The target is thioredoxin from Cyanobacteriota, and the binder is a nanobody. Residues are numbered sequentially along each chain as shown.

Target sequence: MVLSVNEHTFKQAVLEADGLVLVSFGTPWCGPCRILSKYLNRIDEDATHQMKVVQVNADENFKLAHDYRLKQIPTLILFDQGEVIQRIETFESRTLIREQLQAILEQVPHSA

Starting nanobody sequence: QVQLQESGGGLVQAGGSLRLSCAASGNIFSISAAGWYRQAPGKEREFVAGISRVDKTNYADSVKGRFTISRDNAKNTVYLQMNSLKPEDTAVYYCAVWLSPRDPDAPRFFYWGQGTQVTVSS

Folding the sequences together gives this model.
């Protein structure tokens, strides 16, 4: 289960993390968000990737939506050592979602 | 095209009240969720109040009990009723909304208003 994060816990969970954190901004009722959430749960359960996955409910965290200049949901932001290194804002199909997540995973260090 | 029009700001004495409005117009289906933020000179923009898709509300601690967010879905308008105003409430107030598009499978889009000044004198 992907950890839920809000504006009070975001600094500790994301900005102060030692490595890669993939942050998913969305809501549980949004269709594309539900599809994305299923893939993210699978990624989070896969211990071979050295990447933390968290989720933020954008409806309840408008300050975070503002701070990270979100224009739409769902949006993925990849952080490394507290710095934004990639944003993915387009989720037009299940195929594109899978391909975009696979491209992110190819950047992630694997367990030795 | 989508536009947000904020109104209702102005100068008011401490202890007074104002009601801010944020009307969304243009090519929209509905306001899904909305919030109010404010920014005083030299300070970061801060959260004031929010209302979810299902009308669940939340407030910054500094305004709880004094401010009330509401909306009128028929008018695509969000309101902030501000009572018992204090000089520290002086700021530019911004409306922010998540708009639902016509296509239910499309993502929702986030928009900011241009801001309306609220000045509370002692």
């Amino acid at each position: 289960m992907v950890l839920s994060v809000n504006e009070h816990t975001f600094k500790q969970a994301v900005l102060e993390a030692d490595g890669l954190v993939l942050v998913s901004f969305g809501t549980p009722w949004c269709g594309p968000c539900r599809i994305l959430s299923k893939y993210l749960n699978r990624i989070d359960e896969d211990a071979t990737h050295q990447m933390k996955v968290v989720q933020v409910n954008a409806d309840e965290n408008f300050k975070l939506a503002h701070d990270y200049r979100l224009k739409q949901i769902p949006t993925l932001i990849l952080f490394d050592q507290g710095e934004v290194i990639q944003r993915i804002e387009t989720f037009e199909s299940r195929t594109l979602i899978r391909e975009q997540l696979q491209a992110i995973l190819e950047q992630v260090p694997h367990s030795a | 095209q989508v536009q947000l029009q904020e109104s209702g700001g102005g100068l008011v004495q401490a202890g007074g009240s104002l009601r801010l409005s944020c009307a969304a117009s243009g090519n929209i289906f509905s306001i899904s969720a909305a919030g109010w933020y404010r920014q005083a000179p030299g300070k970061e923009r801060e959260f004031v109040a929010g209302i979810s898709r299902v009308d669940k509300t939340n407030y910054a601690d500094s305004v709880k009990g004094r401010f009330t967010i509401s909306r009128d879905n028929a008018k695509n308008t969000v309101y902030l009723q501000m009572n018992s105003l204090k000089p520290e409430d002086t700021a530019v107030y911004y409306c922010a909304v998540w708009l639902s598009p016509r296509d239910p499978d499309a993502p929702r889009f986030f928009y900011w208003g241009q801001g309306t000044q609220v000045t509370v004198s002692s």

The complexes and the effects described here come from a structure prediction model, not from measurement, and real binding may differ.

## Mutant 1: R108->M/F109->T/F110->L

This mutant changed three neighboring residues in CDR3 of the nanobody. It was predicted to improve binding greatly over the starting design, and it became the running best, so all three substitutions were carried forward.

In the starting design, R108 lay against the target's W29 and I73 and formed a salt bridge with the target's D59. M108 gave up that salt bridge but touched the target's C30 and I73, and the backbone hydrogen bonds from positions 108 and 110 to the target's I73 and K71 were kept. F109 had rested on the target's Q72, whereas T109 made only slight contact there. F110 had covered the target's F62, A65, L70 and K71, and L110 kept only its backbone bond. Elsewhere, the binder's K56 gained a salt bridge with the target's E60, R53 a backbone hydrogen bond to D59, and V54 a contact with W29. A nonpolar methionine probably suits the surface around C30 and I73, but the three substitutions were not separated.

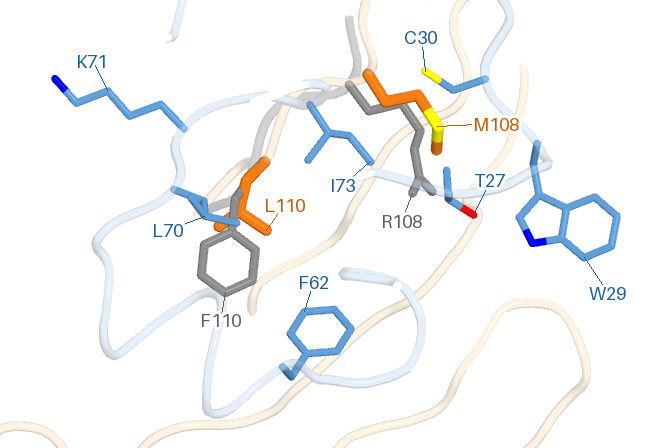
Close-up of R108->M and F110->L, with the old side chains in gray, the new ones in orange and the target's residues, including W29, C30, K71 and I73, in blue. Here and below, any dashes link polar atoms that lie close in one sampled model; some don't hold up in repeat predictions, and the text doesn't count them.

## Mutant 2: S32->D/G35->V/I51->L

Two substitutions fell in CDR1 and one, I51->L, in CDR2. By the model, this mutant was about as likely to bind as the running best, which stayed as it was.

S32 had formed a hydrogen bond to the target's D59. D32 instead placed a negative charge near that negative aspartate, which would normally be unfavorable. V35 pressed against the target's F62, which G35 had only grazed, and L51 touched the same phenylalanine lightly, much as I51 had. A gain at one position may have offset a loss at another, but the mutant cannot show this.

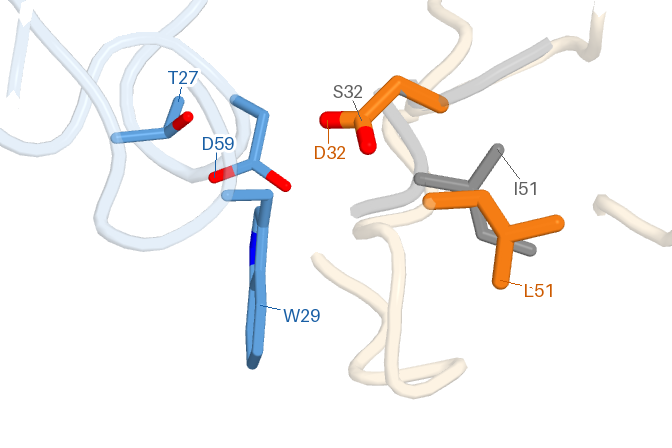
Close-up of S32->D and I51->L, with the target's T27, W29 and D59.

## Mutant 3: P107->N

P107 sits in CDR3, where it rested on the target's Q72. Replacing it with asparagine was predicted to leave binding essentially unchanged, and the running best kept its proline.

N107 still touched Q72, added a hydrogen bond to it and reached the target's I73. The extra polar contact brought no predicted benefit, perhaps because a hydrogen bond between two neutral side chains at a surface adds little over the contact already there.

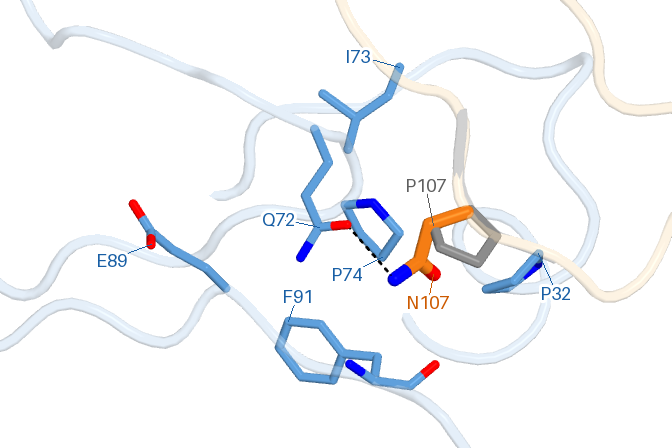
Close-up of P107->N, with the target's Q72, I73 and P74 among the residues drawn.

## Mutant 4: L110->E

This substitution returned to CDR3, at a position already altered in the running best. The mutant was much less likely to bind, by the model, and L110 was retained.

Both L110 and E110 kept the backbone hydrogen bond with the target's K71, so that bond could not account for the difference. The binder's W98 also lost its contact with the target's A58. The likely cost was the negative charge itself, placed near the nonpolar F62 and L70 of the target. The positive K71 is nearby too, but no salt bridge formed with it.

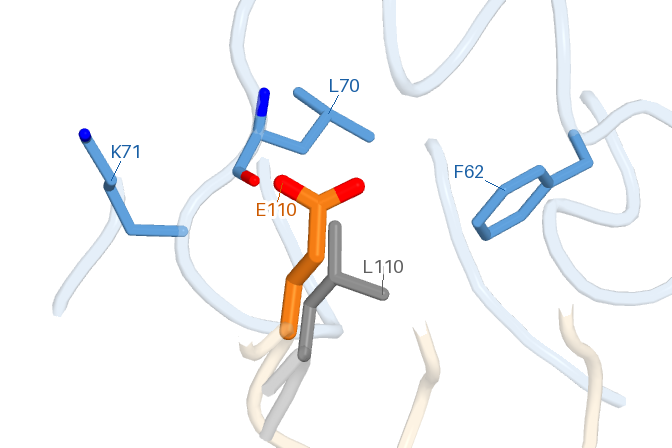
Close-up of L110->E, with the target's F62, L70 and K71.

## Mutant 5: S32->G

Here the CDR1 serine was replaced by glycine, with nothing else changed. The substitution was predicted to impair binding, and S32 stayed in the running best.

S32 had formed a hydrogen bond to the target's D59. Glycine has no side chain to do the same, and G32 made no lasting contact with the target. The salt bridge between the binder's K56 and the target's E60 also disappeared. The loss of these polar contacts probably contributed, though their separate shares are unknown.

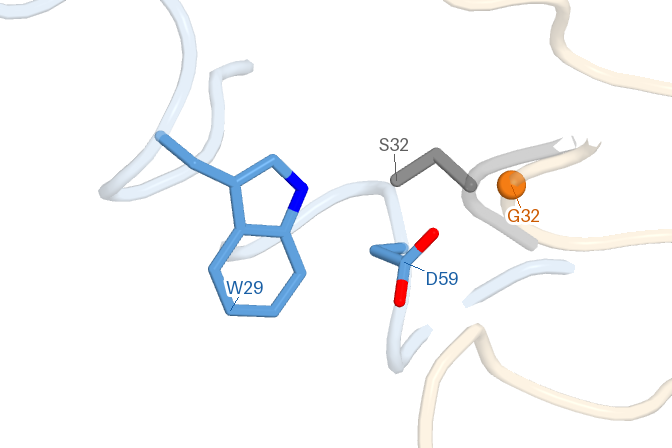
Close-up of S32->G, with the target's W29 and D59.

## Mutant 6: S52->R/P104->H/D105->W

One substitution was in CDR2 and two were in CDR3. Together they made the design less likely to bind, by the model, and none was carried forward.

S52 had touched the target's D59 and E60. R52 formed a salt bridge with E60 but no longer met D59. P104 had shared a backbone hydrogen bond with the target's G31, while H104 merely lay against that glycine. D105 had paired with the target's R94, and W105 replaced the salt bridge with contacts to I35 and R94. The binder's S32 also lost its hydrogen bond to D59. Losing the opposite-charge pair with R94 may have hurt, but the mutant does not isolate any one substitution.

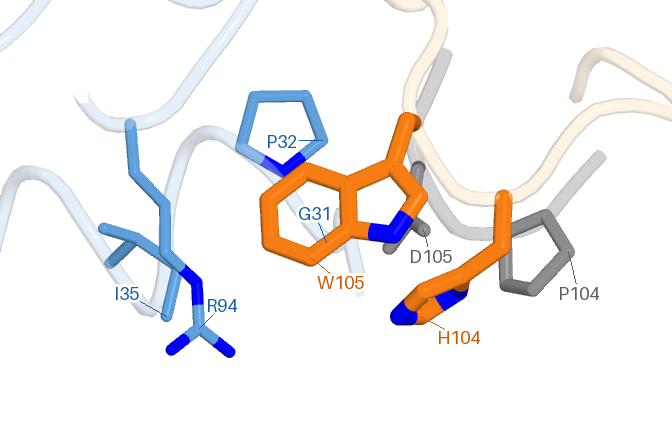
Close-up of P104->H and D105->W, with the target's G31, P32, I35 and R94.

## Mutant 7: S100->D

S100 is a CDR3 residue with no lasting contact to the target. Its replacement by aspartate was predicted to improve binding, and D100 joined the three earlier substitutions in the running best.

D100 did not reach the target either. The only listed change was a loss: the hydrogen bond from the binder's S32 to the target's D59 was gone, leaving S32 in slight contact with W29 and D59. That bond was therefore not indispensable in the model. The contacts do not explain the improvement.

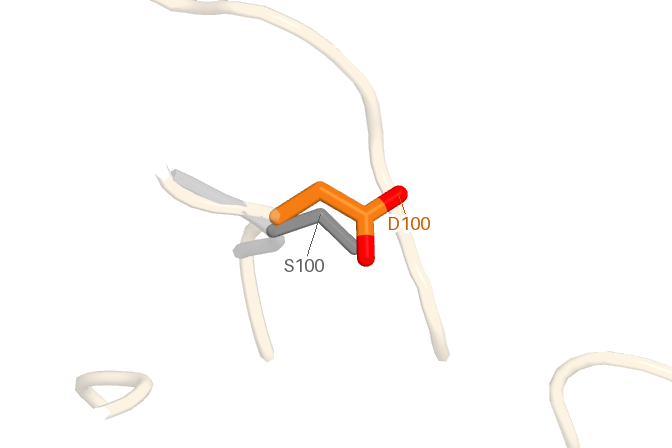
Close-up of S100->D, where no target residue is near enough to be drawn.

## Mutant 8: A34->I/R53->A/M108->H

This mutant combined one substitution from each CDR. It was much less likely to bind, by the model, and the running best was unchanged.

I34 grazed the target's F62 just as A34 had. A53 still touched the target's W29, but the backbone hydrogen bond from position 53 to D59 was lost. H108 kept its contacts with C30 and I73, including the backbone bond to I73. The binder's S52 lost its contact with D59, while N58 gained a hydrogen bond to the target's E7. Histidine is more polar than methionine and may suit the C30 and I73 surface less well, but the blame cannot be divided among the three substitutions.

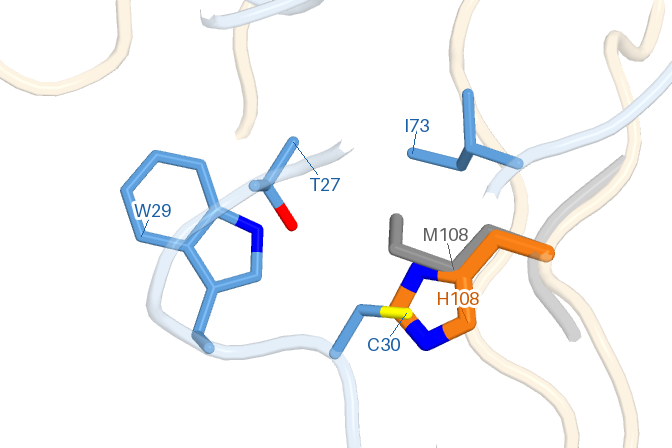
Close-up of M108->H, with the target's T27, W29, C30 and I73.

## Mutant 9: S52->N

S52, in CDR2, rested against the target's D59. Exchanging it for asparagine was predicted to impair binding severely, and the serine was kept.

N52 still touched D59 and even gained a hydrogen bond to the target's E60. At the same time, the binder's K56 lost its salt bridge with E60, and R53 lost its backbone hydrogen bond to D59. A plausible reading is that the larger asparagine disturbed its neighbors, exchanging an opposite-charge pair for a neutral hydrogen bond.

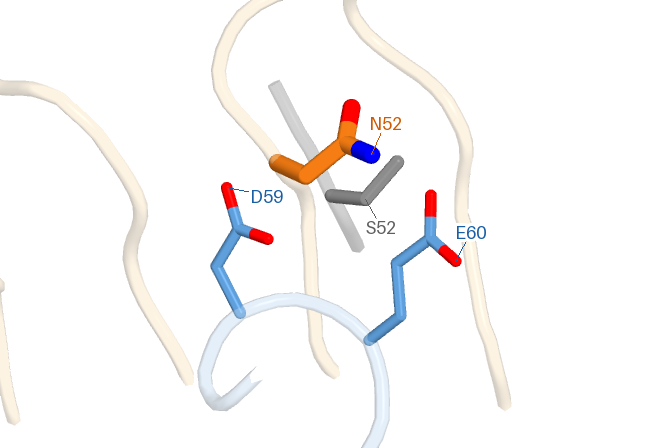
Close-up of S52->N, with the target's D59 and E60.

## Mutant 10: S32->R/G35->A/A106->D

Two CDR1 substitutions were joined by one in CDR3. The result was much less likely to bind, by the model, so S32, G35 and A106 all remained.

R32 made fuller contact with the target's W29 and D59 than S32 had, and A35 did the same with F62. D106, like A106, only grazed the target's P32. Meanwhile, three CDR2 contacts vanished: S52 with D59, the backbone bond from R53 to D59, and V54 with W29. The large arginine may have crowded CDR2 out of position, though the other two substitutions could also have contributed.

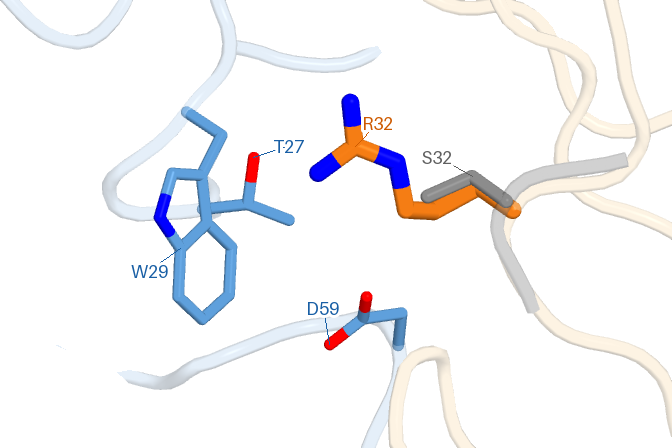
Close-up of S32->R, with the target's T27, W29 and D59.

## Mutant 11: I51->F

I51 is a CDR2 residue that only grazed the target's D59 and F62. Phenylalanine in its place was predicted to impair binding greatly, and I51 was retained.

F51 made the same slight contacts, so the difference did not lie there. The binder's F47 lost touch with the target's K63, and W98 with L70, while Y37 gained a hydrogen bond to the backbone of K63. The bulkier aromatic ring may have shifted these neighbors.

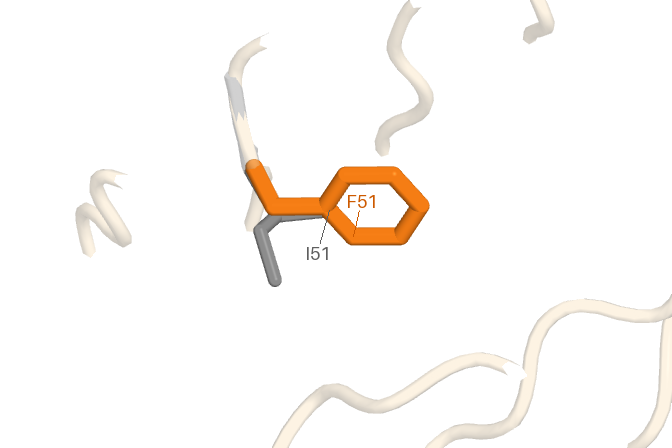
Close-up of I51->F, where no target residue is near enough to be drawn.

## Mutant 12: R53->K/V54->A/M108->L

Two adjacent CDR2 residues and one in CDR3 were replaced. This mutant was less likely to bind, by the model, and the running best did not change.

K53 preserved both the contact with the target's W29 and the backbone hydrogen bond to D59. L108 likewise kept every listed contact of M108. A54, however, lost V54's contact with W29 and only grazed D59. The binder's W98 moved off the target's A58 and F62 and onto K71, and Y37 left F62. Alanine's small size probably explains the lost contact with W29, but not necessarily the whole outcome.

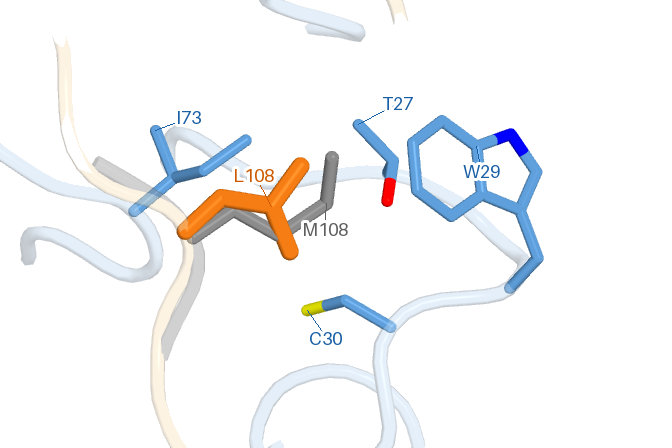
Close-up of M108->L, with the target's T27, W29, C30 and I73.

## Mutant 13: D100->S/M108->Y/L110->F

All three substitutions were in CDR3. They were predicted to impair binding, and D100, M108 and L110 stayed in place.

The listed contacts had in fact grown. Y108 touched the target's T27, W29, C30 and I73 and formed a hydrogen bond to the backbone of W29. F110 covered F62 and K71, and both backbone bonds, to I73 and K71, survived. S100, like D100, did not reach the target. Since S100->D alone had been predicted to help, undoing it probably accounted for part of the loss. The contributions of Y108 and F110 remain unresolved.

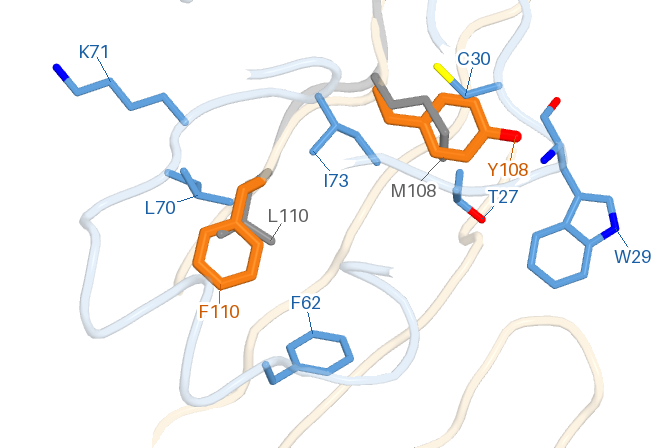
Close-up of M108->Y and L110->F, with the target's W29, C30, F62, K71 and I73 among the residues drawn.

## Mutant 14: V54->I

V54, in CDR2, lay against the target's W29. Isoleucine made no real difference to predicted binding, and the running best kept valine.

I54 held the same contact with W29. Both side chains are branched and nonpolar, which probably explains why the model treated them alike.

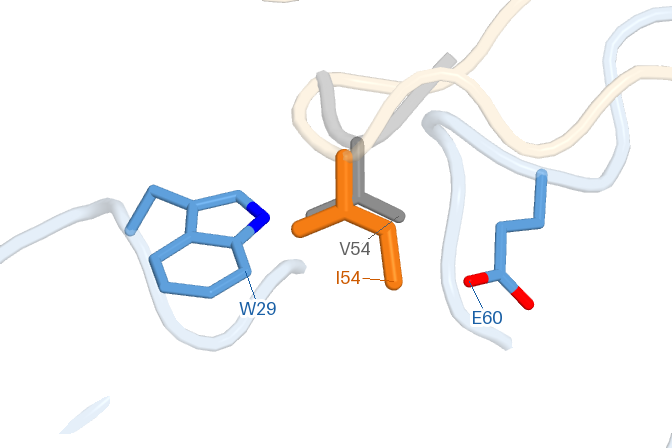
Close-up of V54->I, with the target's W29 and E60.

## Mutant 15: G35->R

The CDR1 glycine that grazed the target's F62 was replaced by arginine. The mutant was much less likely to bind, by the model, and G35 was kept.

R35 pressed against F62 and formed a hydrogen bond to the backbone of the target's D59. In exchange, the binder's A33 and S52 both lost contact with D59, and F47 lost contact with K63. The likeliest reason is size: a long, charged side chain displaced neighbors that had already fitted the surface.

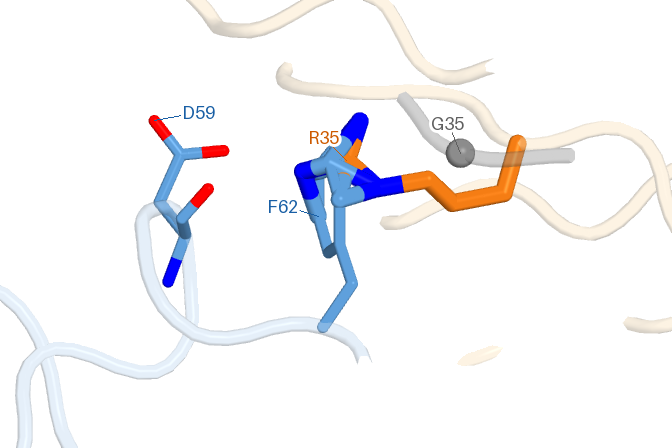
Close-up of G35->R, with the target's D59 and F62.

## Mutant 16: K56->Y

K56, in CDR2, formed a salt bridge with the target's E60. Its replacement by tyrosine was predicted to impair binding greatly, and the lysine remained.

Y56 made no lasting contact with the target. The binder's Y37 gained a hydrogen bond to the backbone of K63, which did not compensate. Tyrosine carries no positive charge to pair with E60, and that loss probably mattered most.

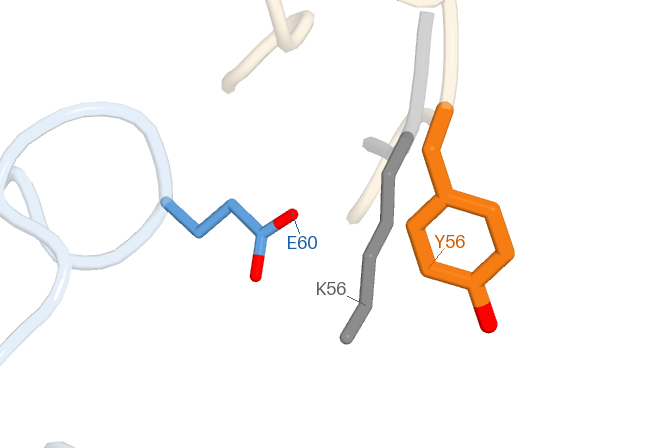
Close-up of K56->Y, with the target's E60.

## The final design

The best design overall was the running best formed at mutant 7. It carries S100->D/R108->M/F109->T/F110->L and was predicted to bind far better than the starting nanobody.

Final nanobody sequence: QVQLQESGGGLVQAGGSLRLSCAASGNIFSISAAGWYRQAPGKEREFVAGISRVDKTNYADSVKGRFTISRDNAKNTVYLQMNSLKPEDTAVYYCAVWLDPRDPDAPMTLYWGQGTQVTVSS

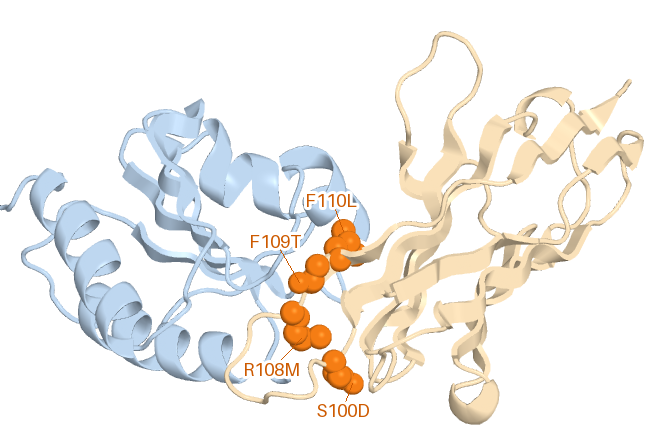
The whole final complex, with the target in pale blue, the binder in pale orange and the side chains that differ from the start shown as orange spheres.

## What this target wants from a binder

The predictions favor a positive side chain at position 56, facing the target's E60. In CDR2 they also favor a small serine at 52, since asparagine alone was costly, and a branched nonpolar residue at 54 against W29, where valine and isoleucine were equivalent. At 51, isoleucine was clearly preferred to phenylalanine.

In CDR1, glycine at 35 was strongly preferred to arginine. Smaller replacements there were tried only in combinations, with mixed results. Serine at 32 was preferred to glycine, although its hydrogen bond to D59 was not essential.

In CDR3, the predictions favor methionine at 108, near C30 and I73, and leucine rather than glutamate at 110. The case for methionine is less certain, because every substitution at 108 came with others. The backbone bonds to I73 and K71 persisted even in poor mutants, so they were not sufficient by themselves. Position 107 accepted proline or asparagine, and aspartate at 100 helped for reasons the contacts do not reveal.

W98, with Y37, R45, F47 and W112 from the framework, supplies much of the remaining contact, mostly around F62, K63, H66 and the 70–73 loop. None of these five was varied, so their importance is only inferred.

The main things to avoid are a negative charge at 110, loss of the positive charge at 56, and bulk at 35 or 51. New contacts are also a poor guide by themselves: several mutants gained them and were still predicted to bind less well, often as neighboring contacts were lost.